# Thioredoxin and an Antibody Fv, Round by Round

The target was thioredoxin, from Bacteroidota.

Target sequence: MQNVFSYADFSQKMEGHDRVALLIHNPENEFSRCAFRSITEALHLSQTISVFIADVSQVRDIHSVYRIENEPSLLLFVKGELVNVVEGCHESDYFKAMMDHGLSGKN

Starting antibody Fv, heavy-chain and light-chain variable domains: VH: EVQLVESGGGLVQPGGSLRLSCAASGFSISSSSSHWVRQAPGKGLEWVASISGDGSRTYYADSVKGRFTISADTSKNTAYLQMNSLRAEDTAVYYCARYDPGGVTRHFAYWGQGTLVTVSS VL: DIQMTQSPSSLSASVGDRVTITCRASQSIFNFLAWYQQKPGKAPKLLIYSASNLQSGVPSRFSGSRSGTDFTLTISSLQPEDFATYYCQQNLGAPYTFGQGTKVEIK

This is the structural model for those sequences.
């Protein structure tokens, strides 16, 4: 997972990617650490999407753009548009399915 | 078949309490969020409260914060709305609603038939 | 809080008419907008999700579109069973606010 440091940084890094995910991560939150591990494991199983990470201790301007209310949140994008928000920790198979199937549509 | 059935509505005096139930069948309530939406007679829809599938997060409309509590019991596959300090403006049909089980998007695909709560002296 | 301004509050139309209902968000909600139909004494029914996707079992005369924060529900040829009240709802984040509704009545 590649770090982002602001909304502007994320917006620039998202350019040129058809499908993107962004993890809003709080390293001090047990559920967020759980989700981080599960998503990392899901990425080792299948690599079909670019995944970015925003550490809330360093990045604060993304929350208001996407109405982020909780950590962890995994934001799913298709062609630069937010299409879903997955909250909390889940098994790696669940995250893999959401990243693979929840982003399968082209419109 | 996914079904949601509300119960527990009735007539109550101002300041009173009621507990609404939303019994779910055809899926586990732990698979996605549960929601309550109300509609006062002749009025529009108002979202009231939500609880995440794992029960760890709850959200409330400002109009009910501090008075209403949403909860879920996965062993009974039932969501609840505890309503305390009821007011006349809480008079409404209360619907439970939810996303598609395992769905990707946040929209209320399933609704119960509603239960009427009347707050009157 | 995100306010949803729906217009008109009521309209009269004849069978076969094209009907357009609009909903404006007070800030960006991306595609996190749903349309519901409600008939007297019944629970709401989902018509459109993610601004433009037709829910399974909904007739193809219903369509949704988005331009920025403006959202439109269109009924291309009104049928007798379409006389109902229609609501938009933003579902980006809590509070999940509804528009005030549009009552569609027979002319």
């Amino acid at each position: 997972m590649q770090n982002v440091f602001s909304y502007a940084d994320f917006s620039q890094k998202m350019e040129g990617h058809d499908r993107v995910a962004l993890l809003i991560h709080n390293p001090e939150n047990e559920f967020s650490r759980c989700a981080f591990r599960s998503i990392t494991e899901a990425l080792h199983l299948s690599q079909t999407i670019s995944v970015f990470i925003a550490d809330v201790s360093q990045v604060r301007d993304i929350h208001s753009v996407y109405r982020i209310e909780n950590e962890p949140s995994l934001l799913l994008f298709v062609k630069g548009e937010l299409v879903n928000v997955v909250e909390g920790c889940h098994e790696s198979d669940y995250f893999k399915a959401m990243m693979d199937h929840g982003l399968s549509g082209k419109n | 078949e996914v079904q949601l059935v509300e119960s527990g509505g009735g007539l109550v005096q101002p300041g009173g309490s009621l507990r609404l139930s939303c019994a779910a069948s055809g899926f586990s309530i732990s698979s996605s969020s549960s929601h309550w939406v109300r509609q006062a007679p002749g009025k529009g829809l108002e979202w009231v409260a939500s609880i995440s599938g794992d029960g760890s997060r709850t959200y409330y409309a400002d109009s009910v914060k501090g008075r209403f509590t949403i909860s879920a019991d996965t062993s009974k596959n039932t969501a609840y709305l505890q309503m305390n300090s009821l007011r006349a403006e809480d008079t409404a049909v209360y619907y439970c609603a939810r996303y598609d089980p395992g769905g990707v998007t946040r929209h209320f695909a399933y609704w119960g038939q509603g239960t009427l709560v009347t707050v009157s002296s | 809080d995100i306010q949803m301004t729906q217009s008109p509050s009521s309209l009269s139309a004849s069978v076969g008419d094209r009907v357009t209902i609009t909903c404006r968000a007070s800030q960006s909600i991306f595609n996190f907008l749903a349309w519901y139909q409600q008939k007297p004494g019944k629970a709401p029914k989902l018509l459109i999700y993610s601004a433009s996707n037709l829910q399974s079992g909904v007739p193809s005369r219903f369509s949704g579109s988005r331009s920025g924060t403006d959202f439109t529900l269109t009924i291309s040829s009104l049928q007798p069973e379409d006389f109902a009240t229609y609501y938009c709802q933003q579902n980006l984040g809590a509070p999940y606010t509804f528009g005030q509704g549009t009552k569609v009545e027979i002319k």

Nothing here was tested at the bench: the structures, and the gains and losses alike, came out of a structure prediction model.

## Round 1: CDR-H2 and CDR-L3

We began with two mutations, heavy-chain p.Arg57Ser and light-chain p.Gly93Glu. Counting ran straight along each chain as printed. Arg57 packed on target Asn70, in a loop, and formed a salt bridge with target Glu87, on a strand. Gly93 only grazed target Arg67 and Glu69.

The result was a large predicted loss, so the parent stayed as it was. The model could not place the variant with confidence. The new negative charge near target Glu69 may have been unwelcome, but the pair was never split.

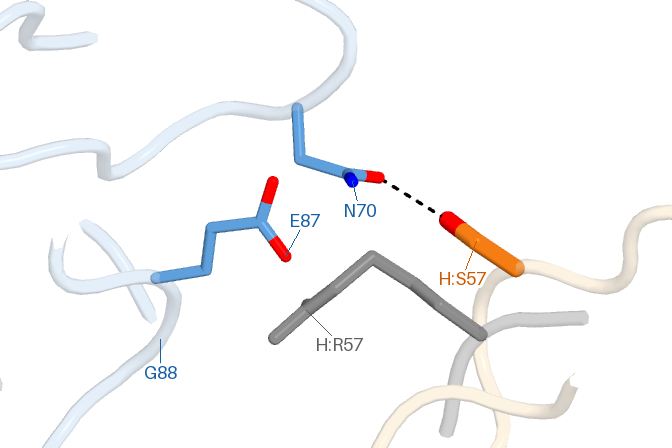
Heavy-chain p.Arg57Ser, with the old side chain in gray, the new one in orange, and target residues Asn70, Glu87 and Gly88 in blue. In every panel, a dashed line is a polar contact in that particular model; the text follows the consensus of the predictions, so the two can differ.

## Round 2: CDR-L3

Next came a single mutation, light-chain p.Ala94Val. Ala94 used its backbone, not its side chain, to hydrogen-bond target Glu69.

There was no real predicted change, and the parent was kept. Val94 held the backbone hydrogen bond to Glu69 and added one to target Arg67. Because the link ran through the backbone, a modest increase in side-chain size probably mattered little.

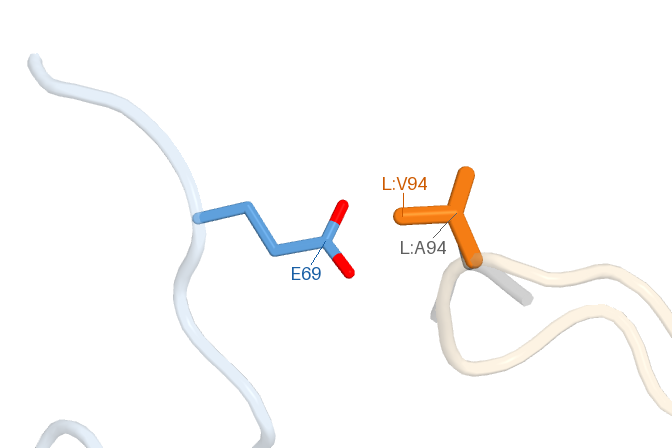
Light-chain p.Ala94Val beside target Glu69.

## Round 3: CDR-L1 and CDR-L3

What about the light chain's fringe? We took p.Asn31Ser and p.Pro95Leu together. Asn31 lightly brushed target Glu81, while Pro95 had no lasting contact.

Again the prediction was level with the parent, which carried on. Ser31 touched nothing steadily, and Leu95 only skimmed target Arg67. The pose moved: heavy-chain Ser33 gained hydrogen bonds to target Glu69 and Asn70, and heavy-chain Gly53 a backbone one to Asn70, while Arg57 stopped packing on Asn70. These changes may simply have offset one another.

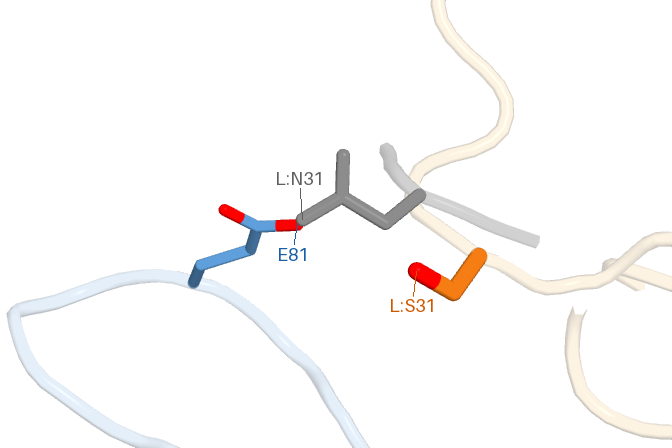
Light-chain p.Asn31Ser near target Glu81.

## Round 4: CDR-H3 and CDR-L3

This round paired heavy-chain p.Thr105Tyr with light-chain p.Ala94Tyr. Thr105 made slight contact with target Asn84, on a strand; Ala94 had its backbone hydrogen bond to target Glu69.

A predicted loss followed, and the parent was retained. The variant had no reliably modelled pose, so there were no new contacts to read. Two much larger side chains arriving at once may have crowded the interface, but which one mattered stayed open.

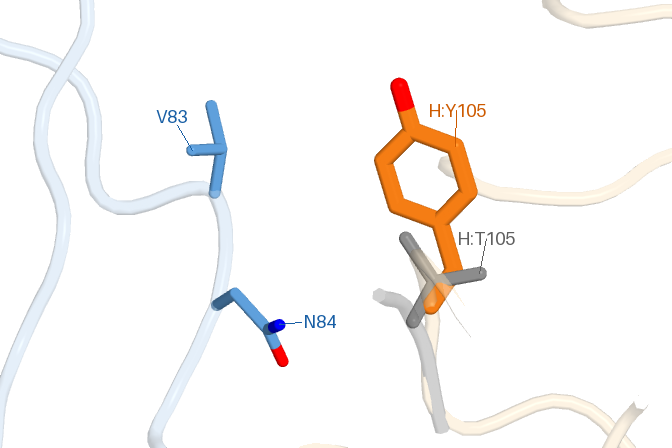
Heavy-chain p.Thr105Tyr, laid onto the earlier design's pose, with target Val83 and Asn84.

## Round 5: CDR-H3 and CDR-L1

Position 105 came up again, as heavy-chain p.Thr105Leu, now with light-chain p.Phe32Trp. Phe32 sat against the target strand, packing on Leu82, Val83 and Asn84.

The model returned a large predicted loss, and the parent did not change. Once more, the placement was too uncertain to interpret. Tryptophan is bulkier than phenylalanine and may not have fitted there, although Leu105 could have contributed.

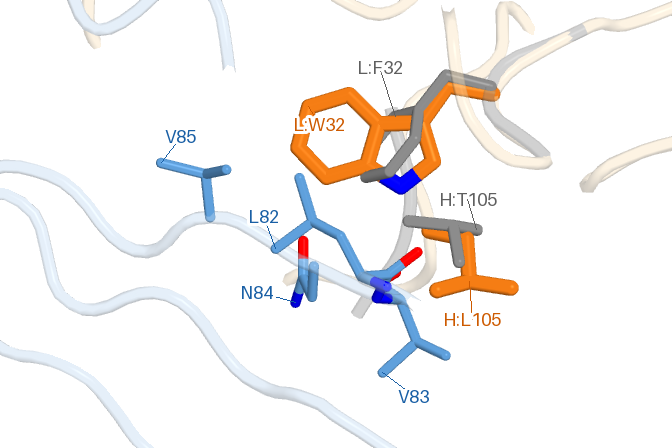
Light-chain p.Phe32Trp and heavy-chain p.Thr105Leu, laid onto the earlier design's pose, with target Leu82, Val83, Asn84 and Val85.

## Round 6: CDR-H3

Here we had one small mutation, heavy-chain p.Gly103Ser. Gly103 made only a glancing contact with target Met98, in a helix.

No predicted gain or loss stood out, so we kept the parent. Ser103 lost even that light touch. With so little contact at stake, a flat result was perhaps unsurprising.

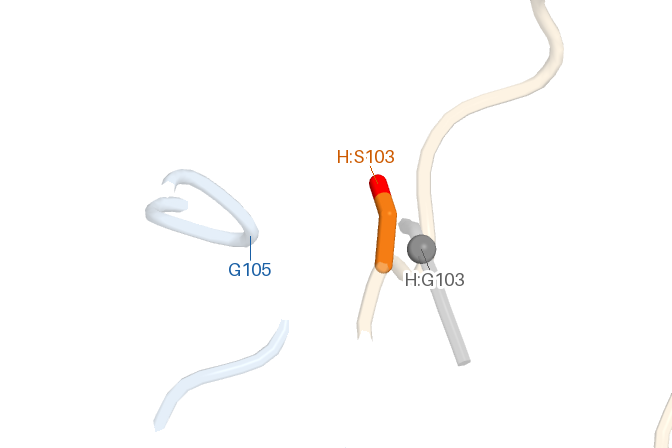
Heavy-chain p.Gly103Ser near target Gly105.

## Round 7: CDR-H2 and CDR-H3

Back to Arg57, this time as heavy-chain p.Arg57Asn, joined by heavy-chain p.Gly102Arg. Arg57 still had its packing on target Asn70 and its salt bridge with target Glu87. Gly102 had no steady partner.

This was a predicted gain, and the double mutant became the new parent. Asn57 just skimmed target Glu69 and Asn70; Arg102 packed on target Tyr94, in a helix; and heavy-chain Asp54 now packed on target Phe31, also helical. The added packing may have made up for the lost salt bridge, but the two mutations were not separated.

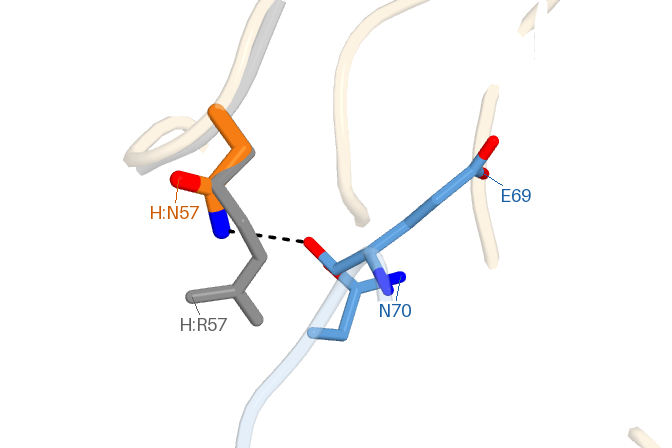
Heavy-chain p.Arg57Asn, with the old binder laid onto the new pose, beside target Glu69 and Asn70.

## Round 8: CDR-L1

Two aromatics changed together: light-chain p.Phe30Arg and p.Phe32Ser. Phe30 packed on target Tyr66 and Leu82. Phe32 packed on target Leu82, Val83, Asn84 and Val85.

The pair brought a large predicted loss, leaving the parent in place. No dependable pose emerged. Arginine is charged and serine small and polar, so both were probably poor substitutes for phenylalanine beside these largely nonpolar residues.

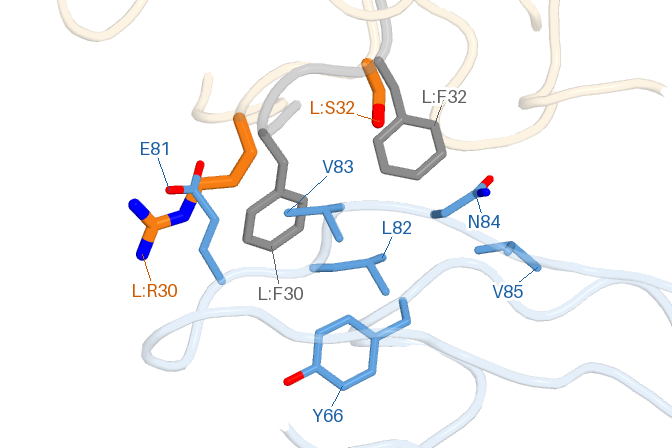
Light-chain p.Phe30Arg and p.Phe32Ser, laid onto the earlier design's pose, with target Tyr66, Glu81, Leu82, Val83, Asn84 and Val85.

## Round 9: CDR-H3 and CDR-L1

Now heavy-chain p.Arg102Asn met light-chain p.Phe30Pro. Arg102 was packing on target Tyr94, and Phe30 on target Tyr66 and Leu82.

The predicted effect was about nil, and the parent went forward unaltered. Asn102 kept only a faint contact with Tyr94, Pro30 moved its packing to target Glu81, and heavy-chain Gly103 gained a backbone hydrogen bond to Tyr94. That new bond may have balanced weaker packing elsewhere.

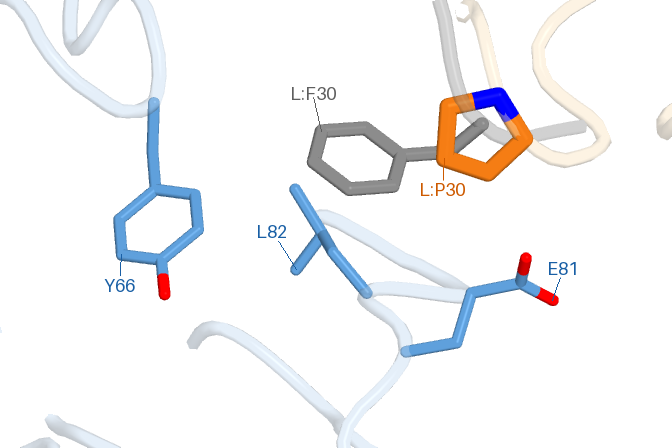
Light-chain p.Phe30Pro with target Tyr66, Glu81 and Leu82.

## Round 10: CDR-H3 and CDR-L1

Heavy-chain p.Tyr99Trp was combined with light-chain p.Phe32Asp. Tyr99 had no stable target contact, whereas Phe32 still packed along target Leu82, Val83, Asn84 and Val85.

Another large predicted loss; the parent survived. The model gave no trustworthy pose. A negative charge among leucine and valine side chains was a likely cost, though Trp99 could not be cleared.

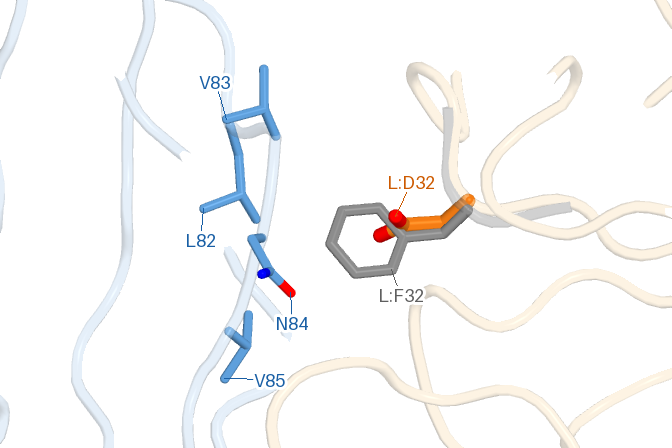
Light-chain p.Phe32Asp, laid onto the earlier design's pose, with target Leu82, Val83, Asn84 and Val85.

## Round 11: CDR-H2

Two neighbors were next, heavy-chain p.Asn57Ser and p.Tyr59Asn. Asn57 lightly touched target Glu69 and Asn70. Tyr59 packed on Glu69 and hydrogen-bonded its backbone.

The outcome was a predicted loss, and the parent remained. Yet polar contacts were plentiful: Ser57 hydrogen-bonded the backbone of Glu69, Asn59 hydrogen-bonded Glu69, and heavy-chain Gly103 made a backbone hydrogen bond to target Tyr94. What disappeared was the tyrosine's packing, a plausible reason for the drop.

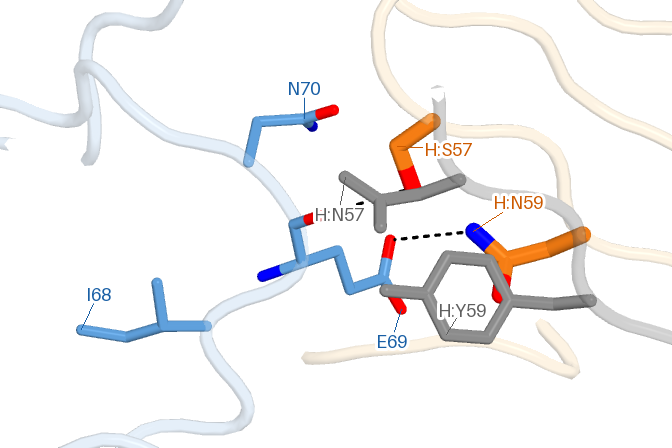
Heavy-chain p.Asn57Ser and p.Tyr59Asn near target Ile68, Glu69 and Asn70.

## Round 12: CDR-H2 and CDR-L1

We then put heavy-chain p.Asp54Tyr together with light-chain p.Phe32Leu. Asp54 packed on target Phe31; Phe32 packed on target Leu82, Val83, Asn84 and Val85.

A predicted gain made this design the new parent. Tyr54 stayed on Phe31, and Leu32 kept Leu82 and Val83. Elsewhere, heavy-chain Val104 packed on Asn84, light-chain Leu92 packed on target Tyr66, and light-chain Ser50 hydrogen-bonded the backbone of Val83. Replacing a charged side chain beside Phe31 may have helped, but Leu32 came with it.

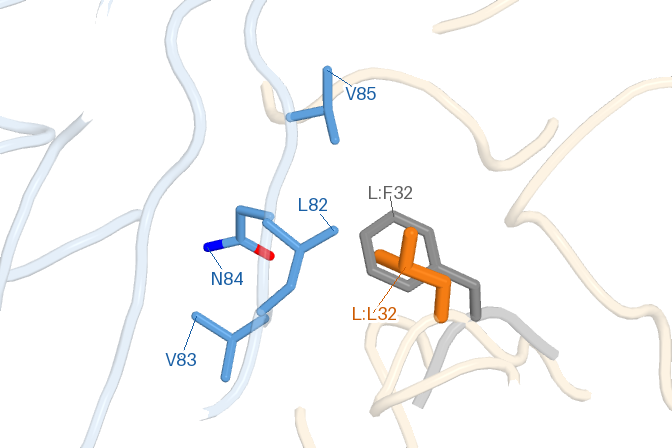
Light-chain p.Phe32Leu with target Leu82, Val83, Asn84 and Val85.

## Round 13: CDR-H3 and CDR-L3

Heavy-chain p.Arg102Pro and light-chain p.Gly93Thr came as a pair. In this parent, Arg102 only brushed target Tyr94, and Gly93 did the same to target Arg67 and Glu69.

The prediction was a loss, so the parent held. Pro102 packed on Tyr94, Thr93 packed on Arg67 and hydrogen-bonded Glu69, and light-chain Gln27 hydrogen-bonded Arg67. Against that, heavy-chain Asn57 lost its hydrogen bond to the backbone of Glu69, Val104 its packing on target Asn84, and light-chain Leu92 its packing on target Tyr66. Those distant losses may have outweighed the local gains.

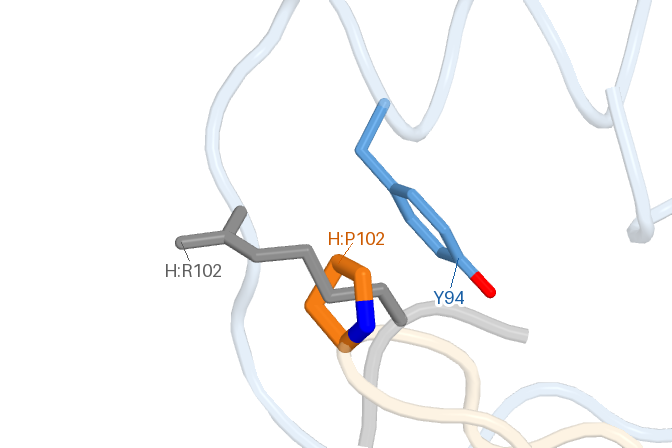
Heavy-chain p.Arg102Pro beside target Tyr94.

## Round 14: CDR-H2

A lone mutation followed, heavy-chain p.Tyr54Thr. Tyr54 packed on target Phe31.

It made little predicted difference, and the parent stood. Thr54 still packed on Phe31. Both side chains are uncharged, which may be why the smaller one was tolerated.

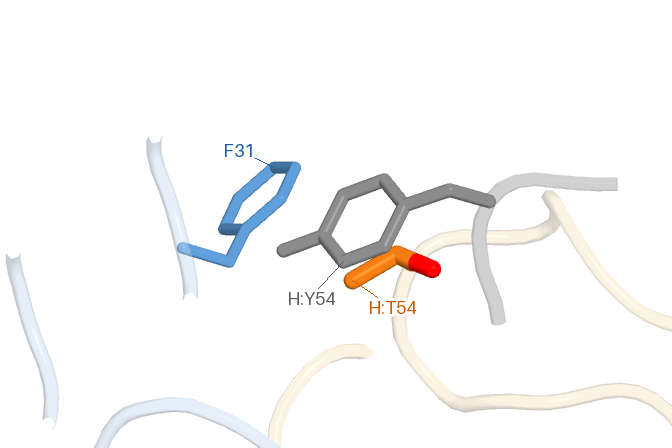
Heavy-chain p.Tyr54Thr near target Phe31.

## Round 15: light-chain framework and CDR-L2

At the light chain's other edge were p.Tyr49Asn and p.Asn53His. Tyr49 hydrogen-bonded the backbone of target Ser104, while Asn53 had no steady contact.

The prediction barely moved, and we continued from the same parent. Asn49 merely skimmed target Leu103, and His53 packed on it. One contact had perhaps been traded for another.

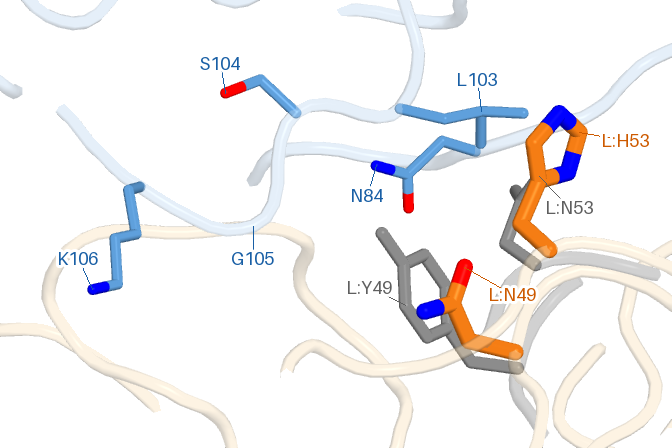
Light-chain p.Asn53His and p.Tyr49Asn with target Asn84, Leu103, Ser104, Gly105 and Lys106.

## Round 16: CDR-L1

Light-chain p.Phe30Gly tested this position alone. Phe30 packed on target Tyr66 and Leu82.

This time there was a predicted loss, and the parent was unchanged. Gly30 retained only a trace of contact with Leu82. Glycine has no side chain to fill the space, so lost packing was the natural inference.

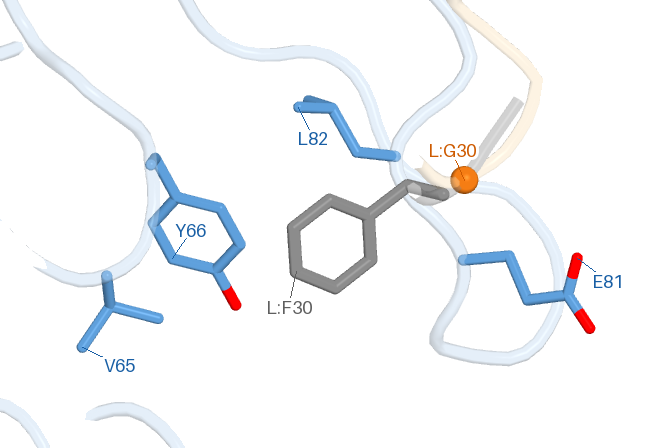
Light-chain p.Phe30Gly with target Val65, Tyr66, Glu81 and Leu82.

## Round 17: CDR-H2

Position 54 returned by itself, as heavy-chain p.Tyr54Trp. Tyr54 was packing on target Phe31.

The mutation earned a predicted gain and was carried forward as the new parent. Trp54 packed on Phe31 and also on target Asn70, Glu87 and Gly88, while light-chain Tyr96 now packed on target Glu69. The larger aromatic surface probably accounted for the broader contact.

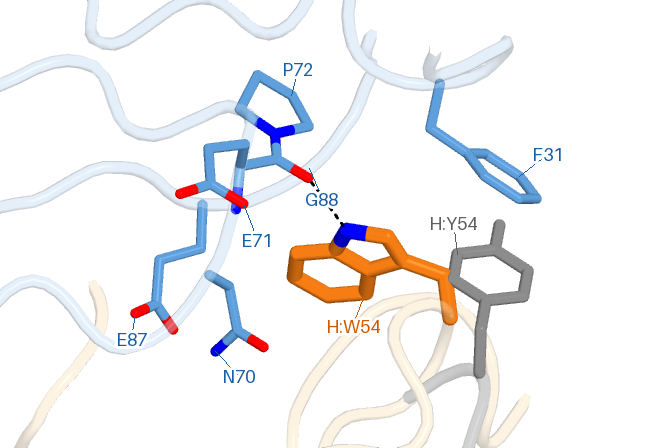
Heavy-chain p.Tyr54Trp with target Phe31, Asn70, Glu71, Pro72, Glu87 and Gly88.

## Round 18: CDR-L1

Light-chain p.Phe30Lys also stood alone. Phe30 was still packing on target Tyr66 and Leu82.

A large predicted loss left the parent intact. Lys30 packed on Tyr66 but not Leu82, and neighboring light-chain Asn31 lost both its backbone and side-chain hydrogen bonds to the backbone of Leu82. A charged side chain was probably a poor match for leucine.

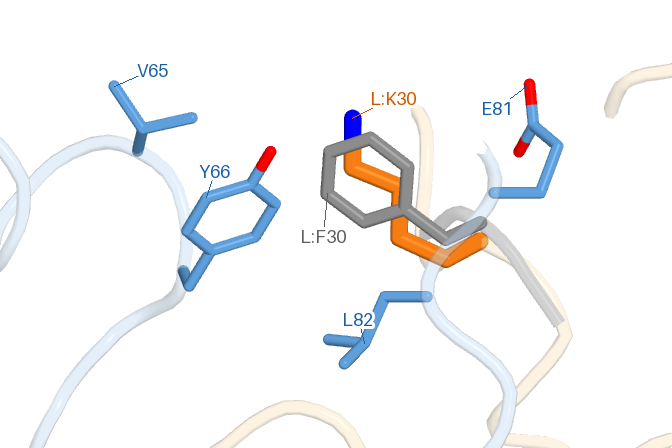
Light-chain p.Phe30Lys with target Val65, Tyr66, Glu81 and Leu82.

## The final design

The overall best was the parent from Round 17. It carried heavy-chain p.Asp54Trp, p.Arg57Asn and p.Gly102Arg, plus light-chain p.Phe32Leu. Against the start it showed a large predicted gain, with moderate confidence in the modelled interface.

Final design, heavy-chain and light-chain variable domains: VH: EVQLVESGGGLVQPGGSLRLSCAASGFSISSSSSHWVRQAPGKGLEWVASISGWGSNTYYADSVKGRFTISADTSKNTAYLQMNSLRAEDTAVYYCARYDPRGVTRHFAYWGQGTLVTVSS VL: DIQMTQSPSSLSASVGDRVTITCRASQSIFNLLAWYQQKPGKAPKLLIYSASNLQSGVPSRFSGSRSGTDFTLTISSLQPEDFATYYCQQNLGAPYTFGQGTKVEIK

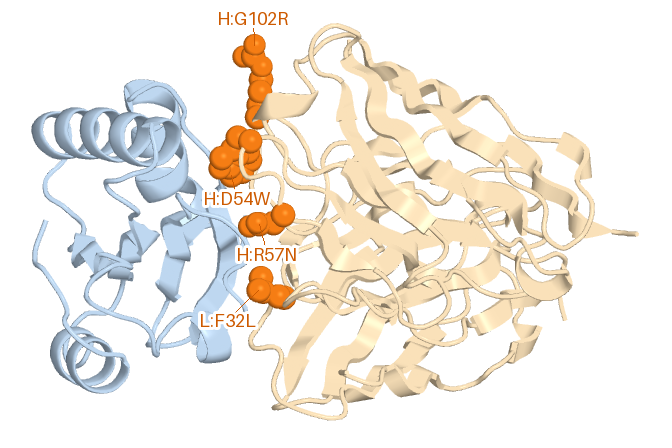
The whole final complex, with the target in pale blue, the binder in pale orange, and the side chains that differ from the start as orange spheres.

## What this target wanted from a binder

The predictions favored a nonpolar light-chain CDR-L1 against target Tyr66, Leu82 and Val83. At light-chain 30, phenylalanine served best: glycine and lysine each lost ground alone, while proline broke even alongside another mutation. At light-chain 32, phenylalanine and leucine both worked. Tryptophan, serine and aspartate all appeared in poor designs, though always with a partner.

Heavy-chain 54 favored a large aromatic near target Phe31. Tryptophan beat tyrosine in a clean comparison, and threonine matched tyrosine. Heavy-chain Tyr59 looked worth keeping for its packing on target Glu69, although it was changed only together with residue 57. Asparagine at 57 and arginine at 102 entered as a pair, so their separate value remained unknown.

Heavy-chain Arg106 and light-chain Arg66, modelled in salt bridges with target Glu87 and Glu81, were never varied; keeping them was the cautious choice. At light-chain 94, valine was tolerated. Bulk at heavy-chain 105 and a side chain at light-chain 93 deserved caution, since every such design fell back, but none of those mutations was tried alone.